The site on this target, a DUF4157 domain-containing protein from Actinomycetota, poses a problem of mixed chemistry. Its helices present acids and arginines beside leucines and aromatic rings, while a neighbouring strand offers bare backbone. A nanobody has to cover the greasy parts without stranding the polar ones.

Target sequence: MGVERRGDHWVWVGGPVAPGAAATTLGPLILVRRGSAQDRLLMRHEDEHVRQWRMLGVLGFLYRYLGAYVAWRLRRYPHWAAYRRIPLEIQAEWAARRGL

Starting nanobody: QVQLVESGGGLVQAGGTLKLSCAASGSISDFALMAWYRQAPGKQRELVASINSDDSPVYADSVKGRFTISKDNAENTLYLRMNSLKPEDTAVYYCKAYRTGLFHRYAYWGQGTQVTVSS

Here is the predicted structure of the unmutated complex.
Amino acid sequence: MGVERRGDHWVWVGGPVAPGAAATTLGPLILVRRGSAQDRLLMRHEDEHVRQWRMLGVLGFLYRYLGAYVAWRLRRYPHWAAYRRIPLEIQAEWAARRGL
Amino acid sequence: QVQLVESGGGLVQAGGTLKLSCAASGSISDFALMAWYRQAPGKQRELVASINSDDSPVYADSVKGRFTISKDNAENTLYLRMNSLKPEDTAVYYCKAYRTGLFHRYAYWGQGTQVTVSS
């Protein structure tokens, strides 16, 4: 029920997630709502973000992620539309669906 | 808050066709991914098909060639057309939608619609 090691990262099923969220990923730690932990699409998406954090480091990940978000917002895309166009998010979506 | 409402389920003979709809209370163009899941009695909920914002579908092997996922952004509706239905397709079918942010993933479920395929 607490924090569990899963390969090269940690998962906390039932841990504190942001209000309204199904999962929150902070570097190598995935916090997931208890009812969402069996969602393979969700968990594989978060696994890819863990890999991205590891590969890029904190500053590299944030620079690429927020830089892309800002660039889309400057092109006048609304909040959610900008988020789904971020390359790191697109890569995570592909990783989640690959081989399913 | 996003609400998803499924419809179009029912009783159908094997080999038949059904089209499921999932109406969203808001714009579905905001979702990075939408999906259909199903849960047969005594089984775990399983992914049937998904579609991303670019209309790129992915299907479970058990339904490839028989089911078609699609969406209509203007009508804010996700669809699942099910052809050549088999008794093993009997399940409650659920709509699911995903949004993503910097640290947080948001997911929303519908309440489900029953599909029963008789021999």

All structures and changes in binding here come from computation, not experiment. Numbering runs sequentially along each chain, not by an antibody scheme. Mutations are always in the binder, and each mutant is built on and compared with the best design so far, the incumbent.

## Mutant 1

Y98P, G101P and L102G alter CDR3. Tyr98 hydrogen-bonds to target Asp39, Gly101's backbone to Tyr65, and Leu102 lies against target Leu62, Tyr65 and Leu66. Predicted binding is sharply reduced, and no reliable complex emerges. Prolines may distort the loop just as it loses hydrophobic anchors.

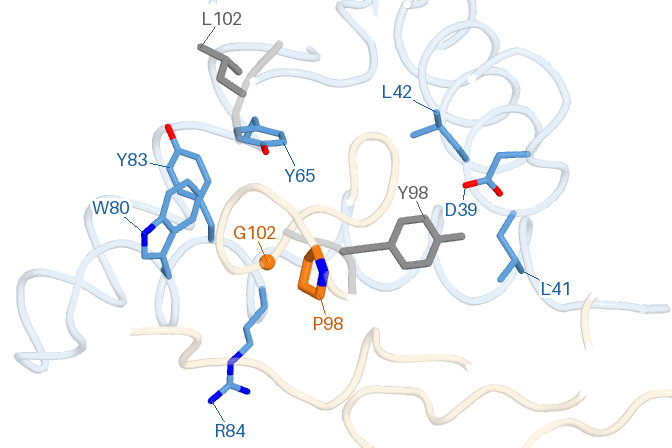
L102G and Y98P, overlaid on the earlier pose near target Asp39 and Tyr65, with old side chains gray, new ones orange and target residues blue. Here and below, any dashes link polar atoms that lie close in one sampled model; some don't hold up in repeat predictions, and the text doesn't count them.

## Mutant 2

L33F changes a CDR1 contact with target Leu41 and Arg97; T100R and H104Q replace hydrogen-bond partners of target Glu89 and Thr24, respectively. The mutant ranks far lower. Its placement is uncertain, so crowding by phenylalanine or arginine is only a guess.

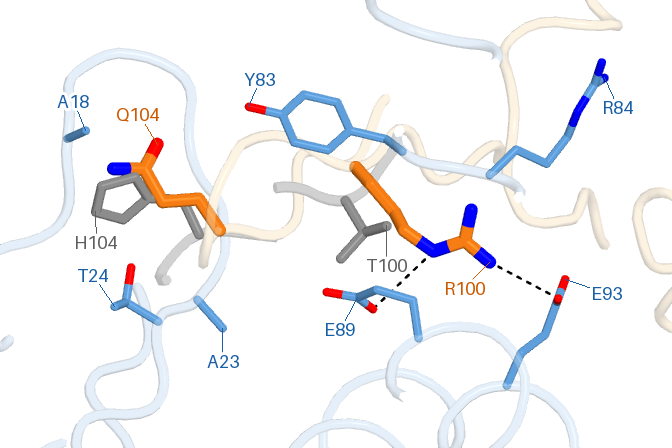
H104Q and T100R with target Thr24 and Glu89.

## Mutant 3

L33R puts a charge beside target Leu41 and Arg97, while G101N enlarges the glycine bonded to target Tyr65. This is a poorer predicted binder. Arg33 pairs with target Glu93 and Asn101 bonds to His79, but position 101 releases Tyr65, and CDR2 loses hydrogen bonds to target Arg84 and Arg97. The new contacts apparently cannot repay the old.

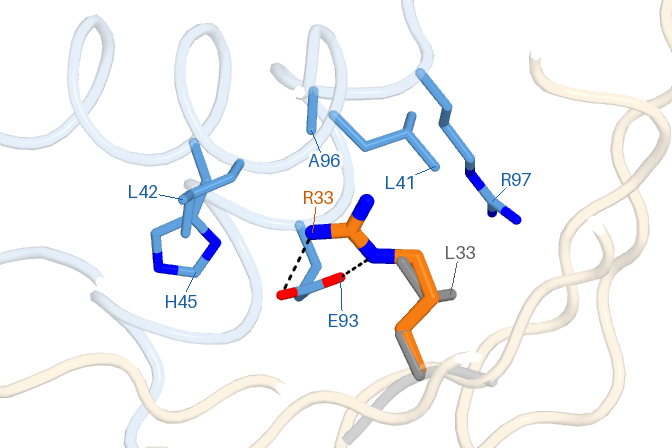
L33R with target Leu41, Glu93 and Arg97.

## Mutant 4

S50Y and N52Q enlarge CDR2 residues touching target Arg97; Y106N removes a ring lying against target Gly20, Ala21 and Trp80. The set is predicted to be severely damaging. No dependable pose results, and either crowding or lost aromatic contact could be responsible.

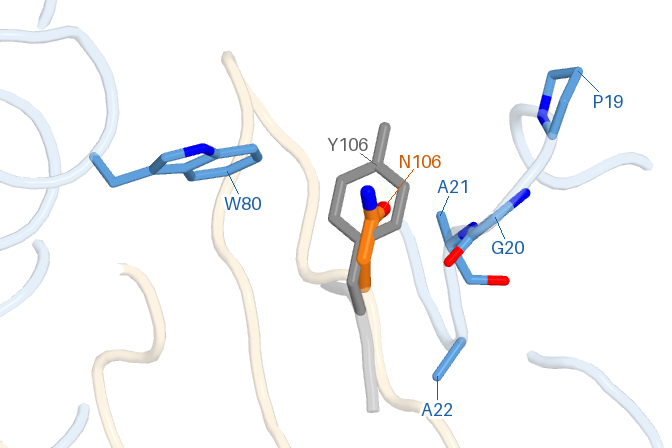
Y106N with target Gly20, Ala21 and Trp80.

## Mutant 5

S56E changes a residue whose backbone bonds to target Arg97. Y98K and F103Q replace rings contacting target Asp39 and Leu41, and Leu26 and Leu62, respectively. The mutant badly underperforms in silico and finds no convincing pose. Polar chains are probably poor cover for those leucines.

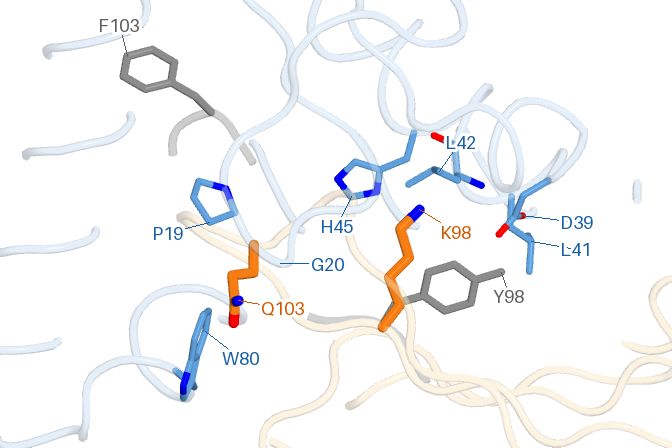
F103Q and Y98K, overlaid on the earlier pose, with target Asp39, Leu41 and Leu42.

## Mutant 6

S29D changes a CDR1 serine whose backbone bonds to target Arg84, and H104N a histidine touching target Ala18 and Thr24. Predicted binding is improved, and this becomes the incumbent. Asp29 keeps the backbone bond and adds salt bridges to target Arg84 and Arg85, while Asn104 preserves the Thr24 bond. Charge complementarity is the likelier explanation, though the mutations arrive together.

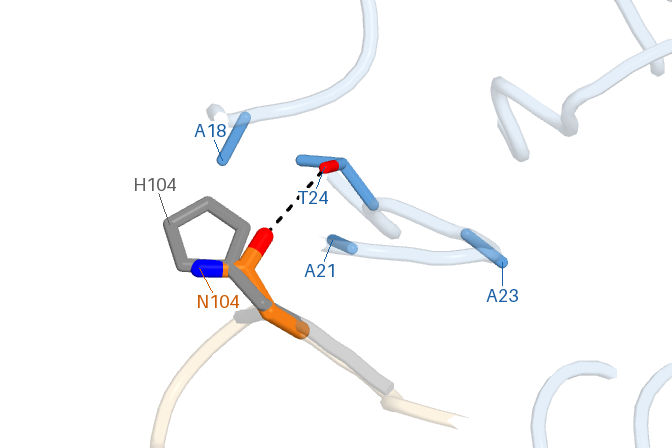
H104N with target Ala18, Ala21 and Thr24.

## Mutant 7

D29W replaces the acid facing target Arg84 and Arg85, and G101V the glycine at Tyr65. R105I changes a residue lying against target Leu42, His45 and Glu46, its backbone paired with Ala22 and Ala23. The result is a much poorer predicted binder. Ile105 keeps those contacts, but Trp29 only grazes target Arg84 and Val101 gives up the Tyr65 bond, making these the likelier culprits.

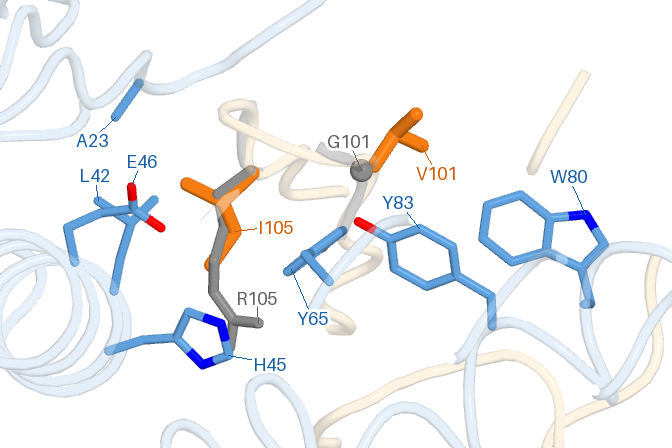
R105I and G101V with target Leu42, His45 and Tyr65.

## Mutant 8

D30E lengthens an acid resting against target Trp80; D55G removes one with no lasting target contact. The pair is predicted to be tolerated, ranking about level, and is not kept. Glu30 still meets Trp80 and Gly55 stays uninvolved, so neither change seems to matter much.

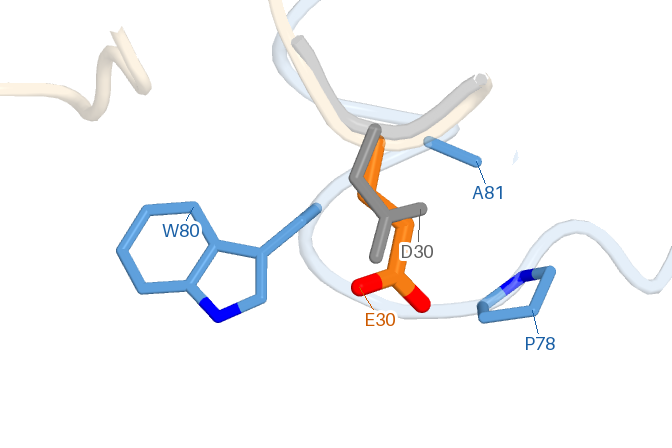
D30E with target Pro78, Trp80 and Ala81.

## Mutant 9

D30E returns beside target Trp80, now with T100P, which removes a hydrogen bond to target Glu89, and R105L, beside target Leu42, His45 and Glu46. This mutant outperforms the incumbent in silico and replaces it. Pro100 still touches Glu89, Leu105 retains its backbone pairing and the Leu42 and His45 contacts, and binder Ser53 gains bonds to target Glu93. Proline may steady the loop, and leucine may suit a partly buried position.

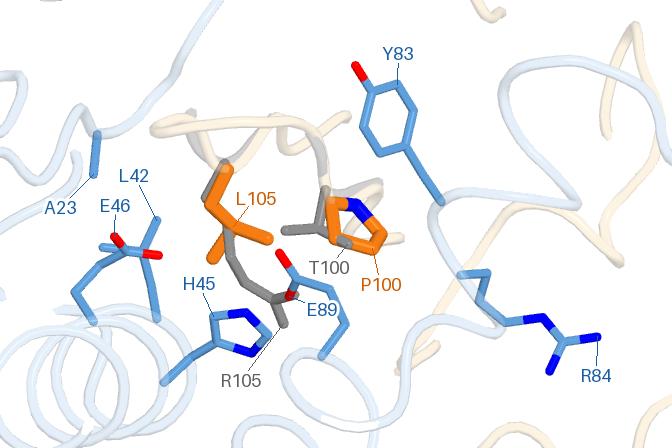
R105L and T100P with target Leu42, His45 and Glu89.

## Mutant 10

E30V and R99K change residues flanking target Trp80, while S53R replaces a serine bonded to target Arg84 and Glu93. These are predicted to be very damaging. Arg53 pairs with Glu93, but Trp80 is largely abandoned and binder Asp29 loses its salt bridges. An added positive charge beside target Arg84 may unsettle this region.

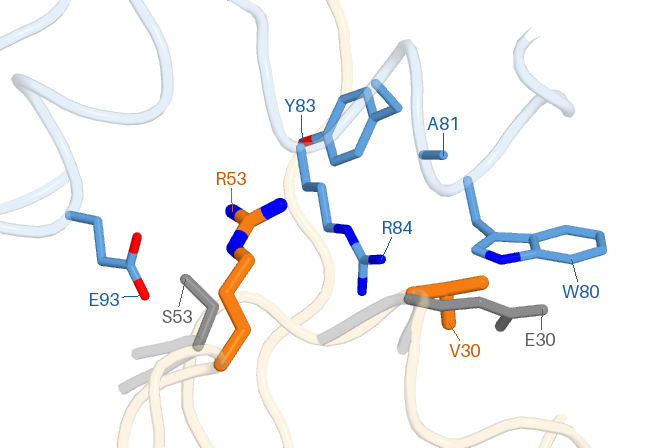
S53R and E30V with target Trp80, Arg84 and Glu93.

## Mutant 11

D29S restores serine opposite target Arg84 and Arg85, G101A adds a methyl near Tyr65, and F103L shrinks the ring touching target Leu26, Trp53 and Leu62. The mutant ranks lower. The salt bridges and position 101's Tyr65 bond disappear, and Leu103 no longer reaches either leucine. Each loss could contribute.

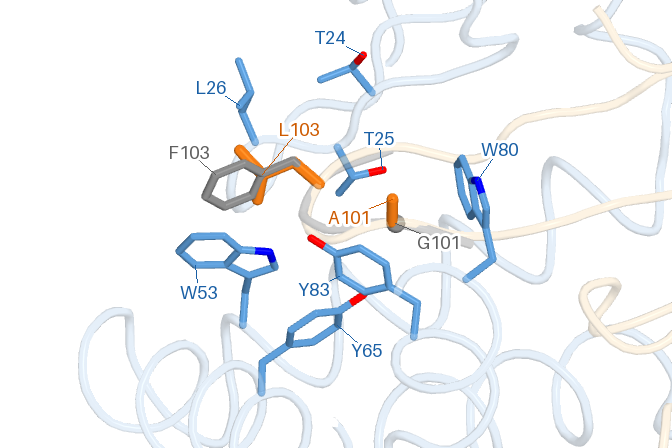
F103L and G101A with target Leu26, Trp53 and Tyr65.

## Mutant 12

A32S changes a contact with target Glu93, S53P the serine bonded to Arg84 and Glu93, and A107S a residue skimming target Ala22 and Leu42. The combination is predicted to be advantageous and is carried forward. Pro53 rests against Arg84 without those bonds, both new serines make only glancing contact, and binder Leu33 regains target Leu41. The contacts explain little; proline may preorganize CDR2.

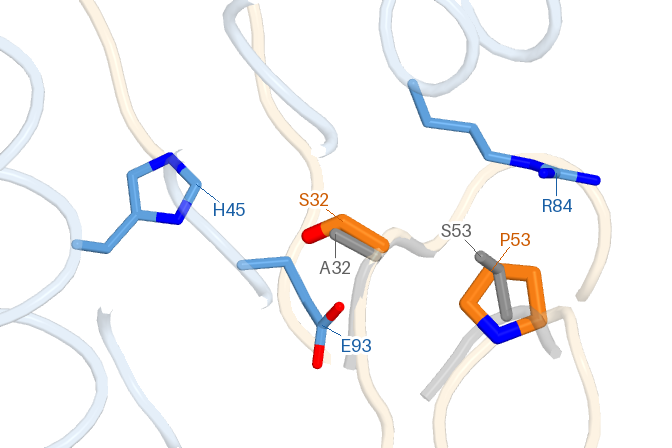
S53P and A32S with target His45, Arg84 and Glu93.

## Mutant 13

L33V shortens the side chain spanning target Leu41, Glu93 and Arg97, and N52T alters another Arg97 contact. Predicted binding is reduced. Thr52 gains a hydrogen bond to Arg97, but binder Ser50 loses its backbone bond there and Val33 reaches only Glu93. Valine is probably too short.

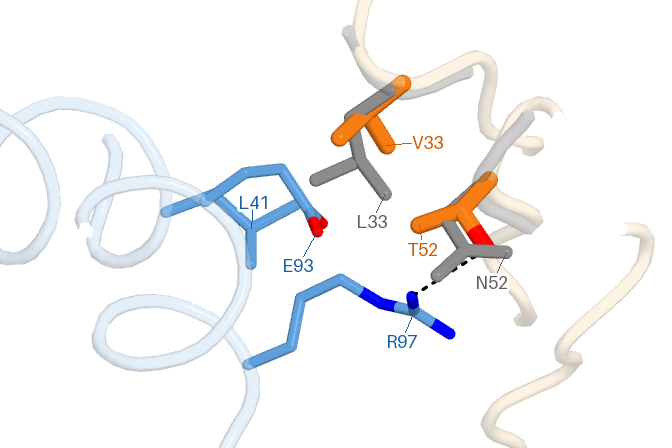
L33V and N52T with target Leu41, Glu93 and Arg97.

## Mutant 14

F31D and S56D introduce acids where phenylalanine brushes target Arg84 and serine's backbone bonds to target Arg97. The mutant ranks far below the incumbent. Asp31 pairs with target Arg85 and Asp56 with Arg97, yet binder Asp29 loses its hold on Arg84 and Arg85. Neighbouring acids may compete, or Phe31 may be needed to shape CDR1.

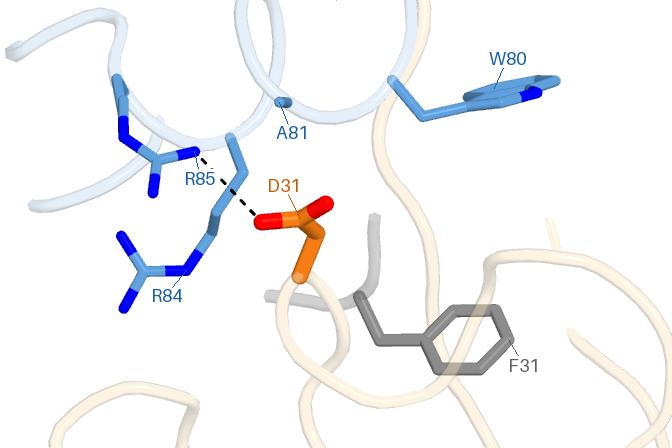
F31D with target Ala81, Arg84 and Arg85.

## Mutant 15

E30P alters a contact with target Trp80, I51R a residue scarcely reaching target Arg97, and L105M the leucine against target Leu42 and His45. Predicted binding is greatly reduced, with no trustworthy pose. Position 51 usually faces a nanobody's core, so arginine might disturb the fold.

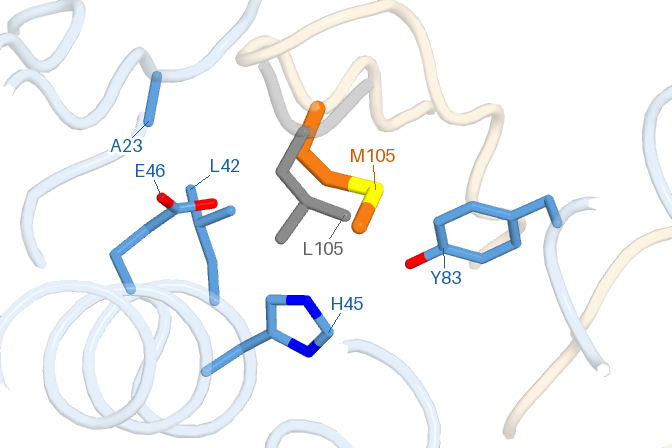
L105M with target Leu42, His45 and Glu46.

## Mutant 16

E30K, R99I and Y106L all replace residues touching target Trp80. Together they make a far poorer predicted binder. Lys30 stays against the ring, but Ile99 and Leu106 do not, and binder Asp29's salt bridges vanish. Uncovering the tryptophan and reversing a charge near the target's arginines are both plausible costs.

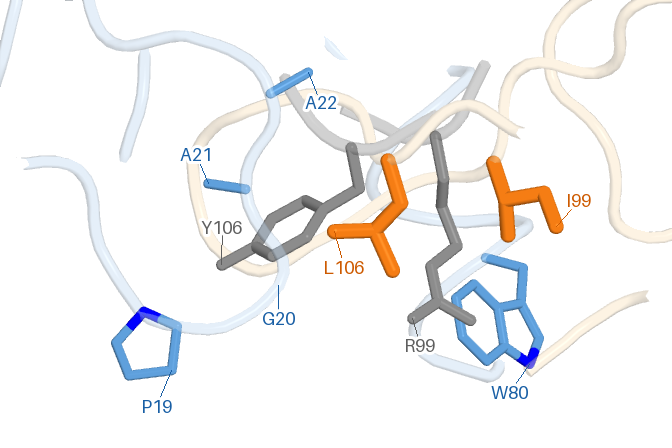
Y106L and R99I with target Gly20, Ala21 and Trp80.

## Mutant 17

S50I removes a hydroxyl bonded to target Arg97, P57N changes a marginal contact there, and Y98P removes the ring against target Asp39, Leu41 and Leu42. The mutant underperforms heavily in silico. As with earlier replacements of Ser50 or Tyr98, no credible complex forms, suggesting that one or both matter.

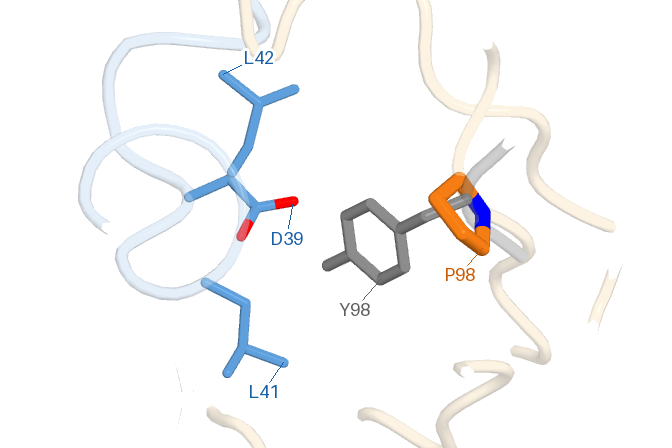
Y98P, overlaid on the earlier pose, with target Asp39, Leu41 and Leu42.

## Mutant 18

D29Y replaces the acid paired with target Arg84 and Arg85, and S56G trims the serine at target Arg97. This mutant ranks much lower. Both backbone bonds survive and Tyr29 touches target Ala81, but the salt bridges go, as does binder Leu102's bond to target Tyr65. The lost charge is the likeliest cause.

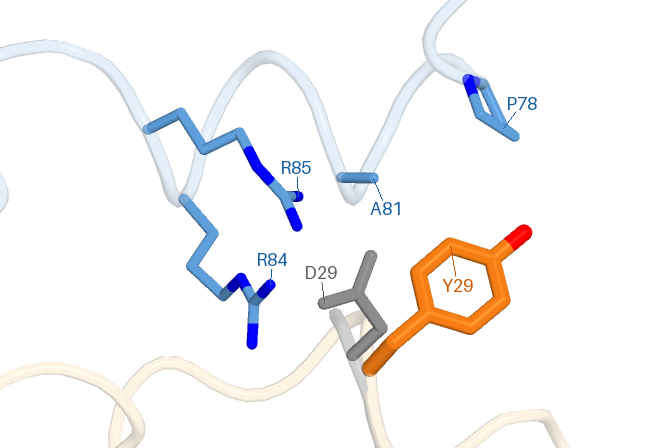
D29Y with target Ala81, Arg84 and Arg85.

## What the target favors

The best design is mutant 12, a far better predicted binder than the start, with a confidently modelled interface. It carries S29D, D30E, A32S, S53P, T100P, H104N, R105L and A107S.

Final nanobody: QVQLVESGGGLVQAGGTLKLSCAASGSIDEFSLMAWYRQAPGKQRELVASINPDDSPVYADSVKGRFTISKDNAENTLYLRMNSLKPEDTAVYYCKAYRPGLFNLYSYWGQGTQVTVSS

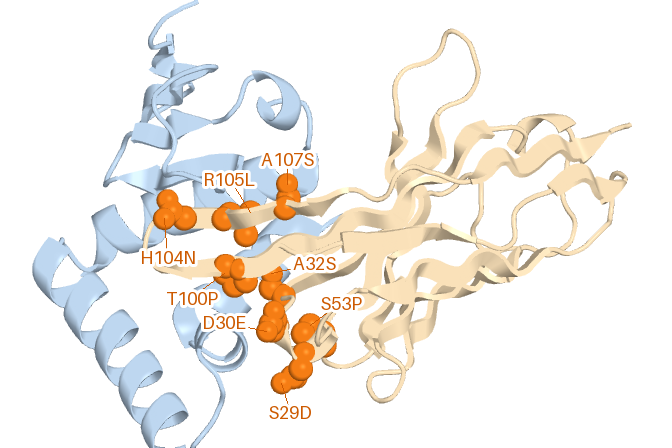
The whole final complex, with the target pale blue, the binder pale orange and the changed side chains as orange spheres.

Since mutations always come in groups, individual preferences are inferences. The predictions favor a CDR3 that pairs its backbone with the target's strand through positions 103 and 105 and covers the nearby hydrophobic surface with Leu102, Phe103 and Leu105. They favor Tyr98 at target Asp39, glycine at 101 beside target Tyr65, a hydrogen-bonding side chain at 104 for target Thr24, and Arg99 and Tyr106 against target Trp80.

Outside CDR3, they favor aspartate at 29 for target Arg84 and Arg85, leucine at 33 to reach target Leu41, and small, polar Ser50 at target Arg97. Proline fits at binder positions 53 and 100, but appears only in lower-ranked mutants at 30, 98 and 101.

The predictions argue against shrinking the hydrophobic anchors, enlarging Gly101, or adding charges at the expense of established contacts: every mutant that loses Asp29's salt bridges ranks lower, even when new ones form elsewhere.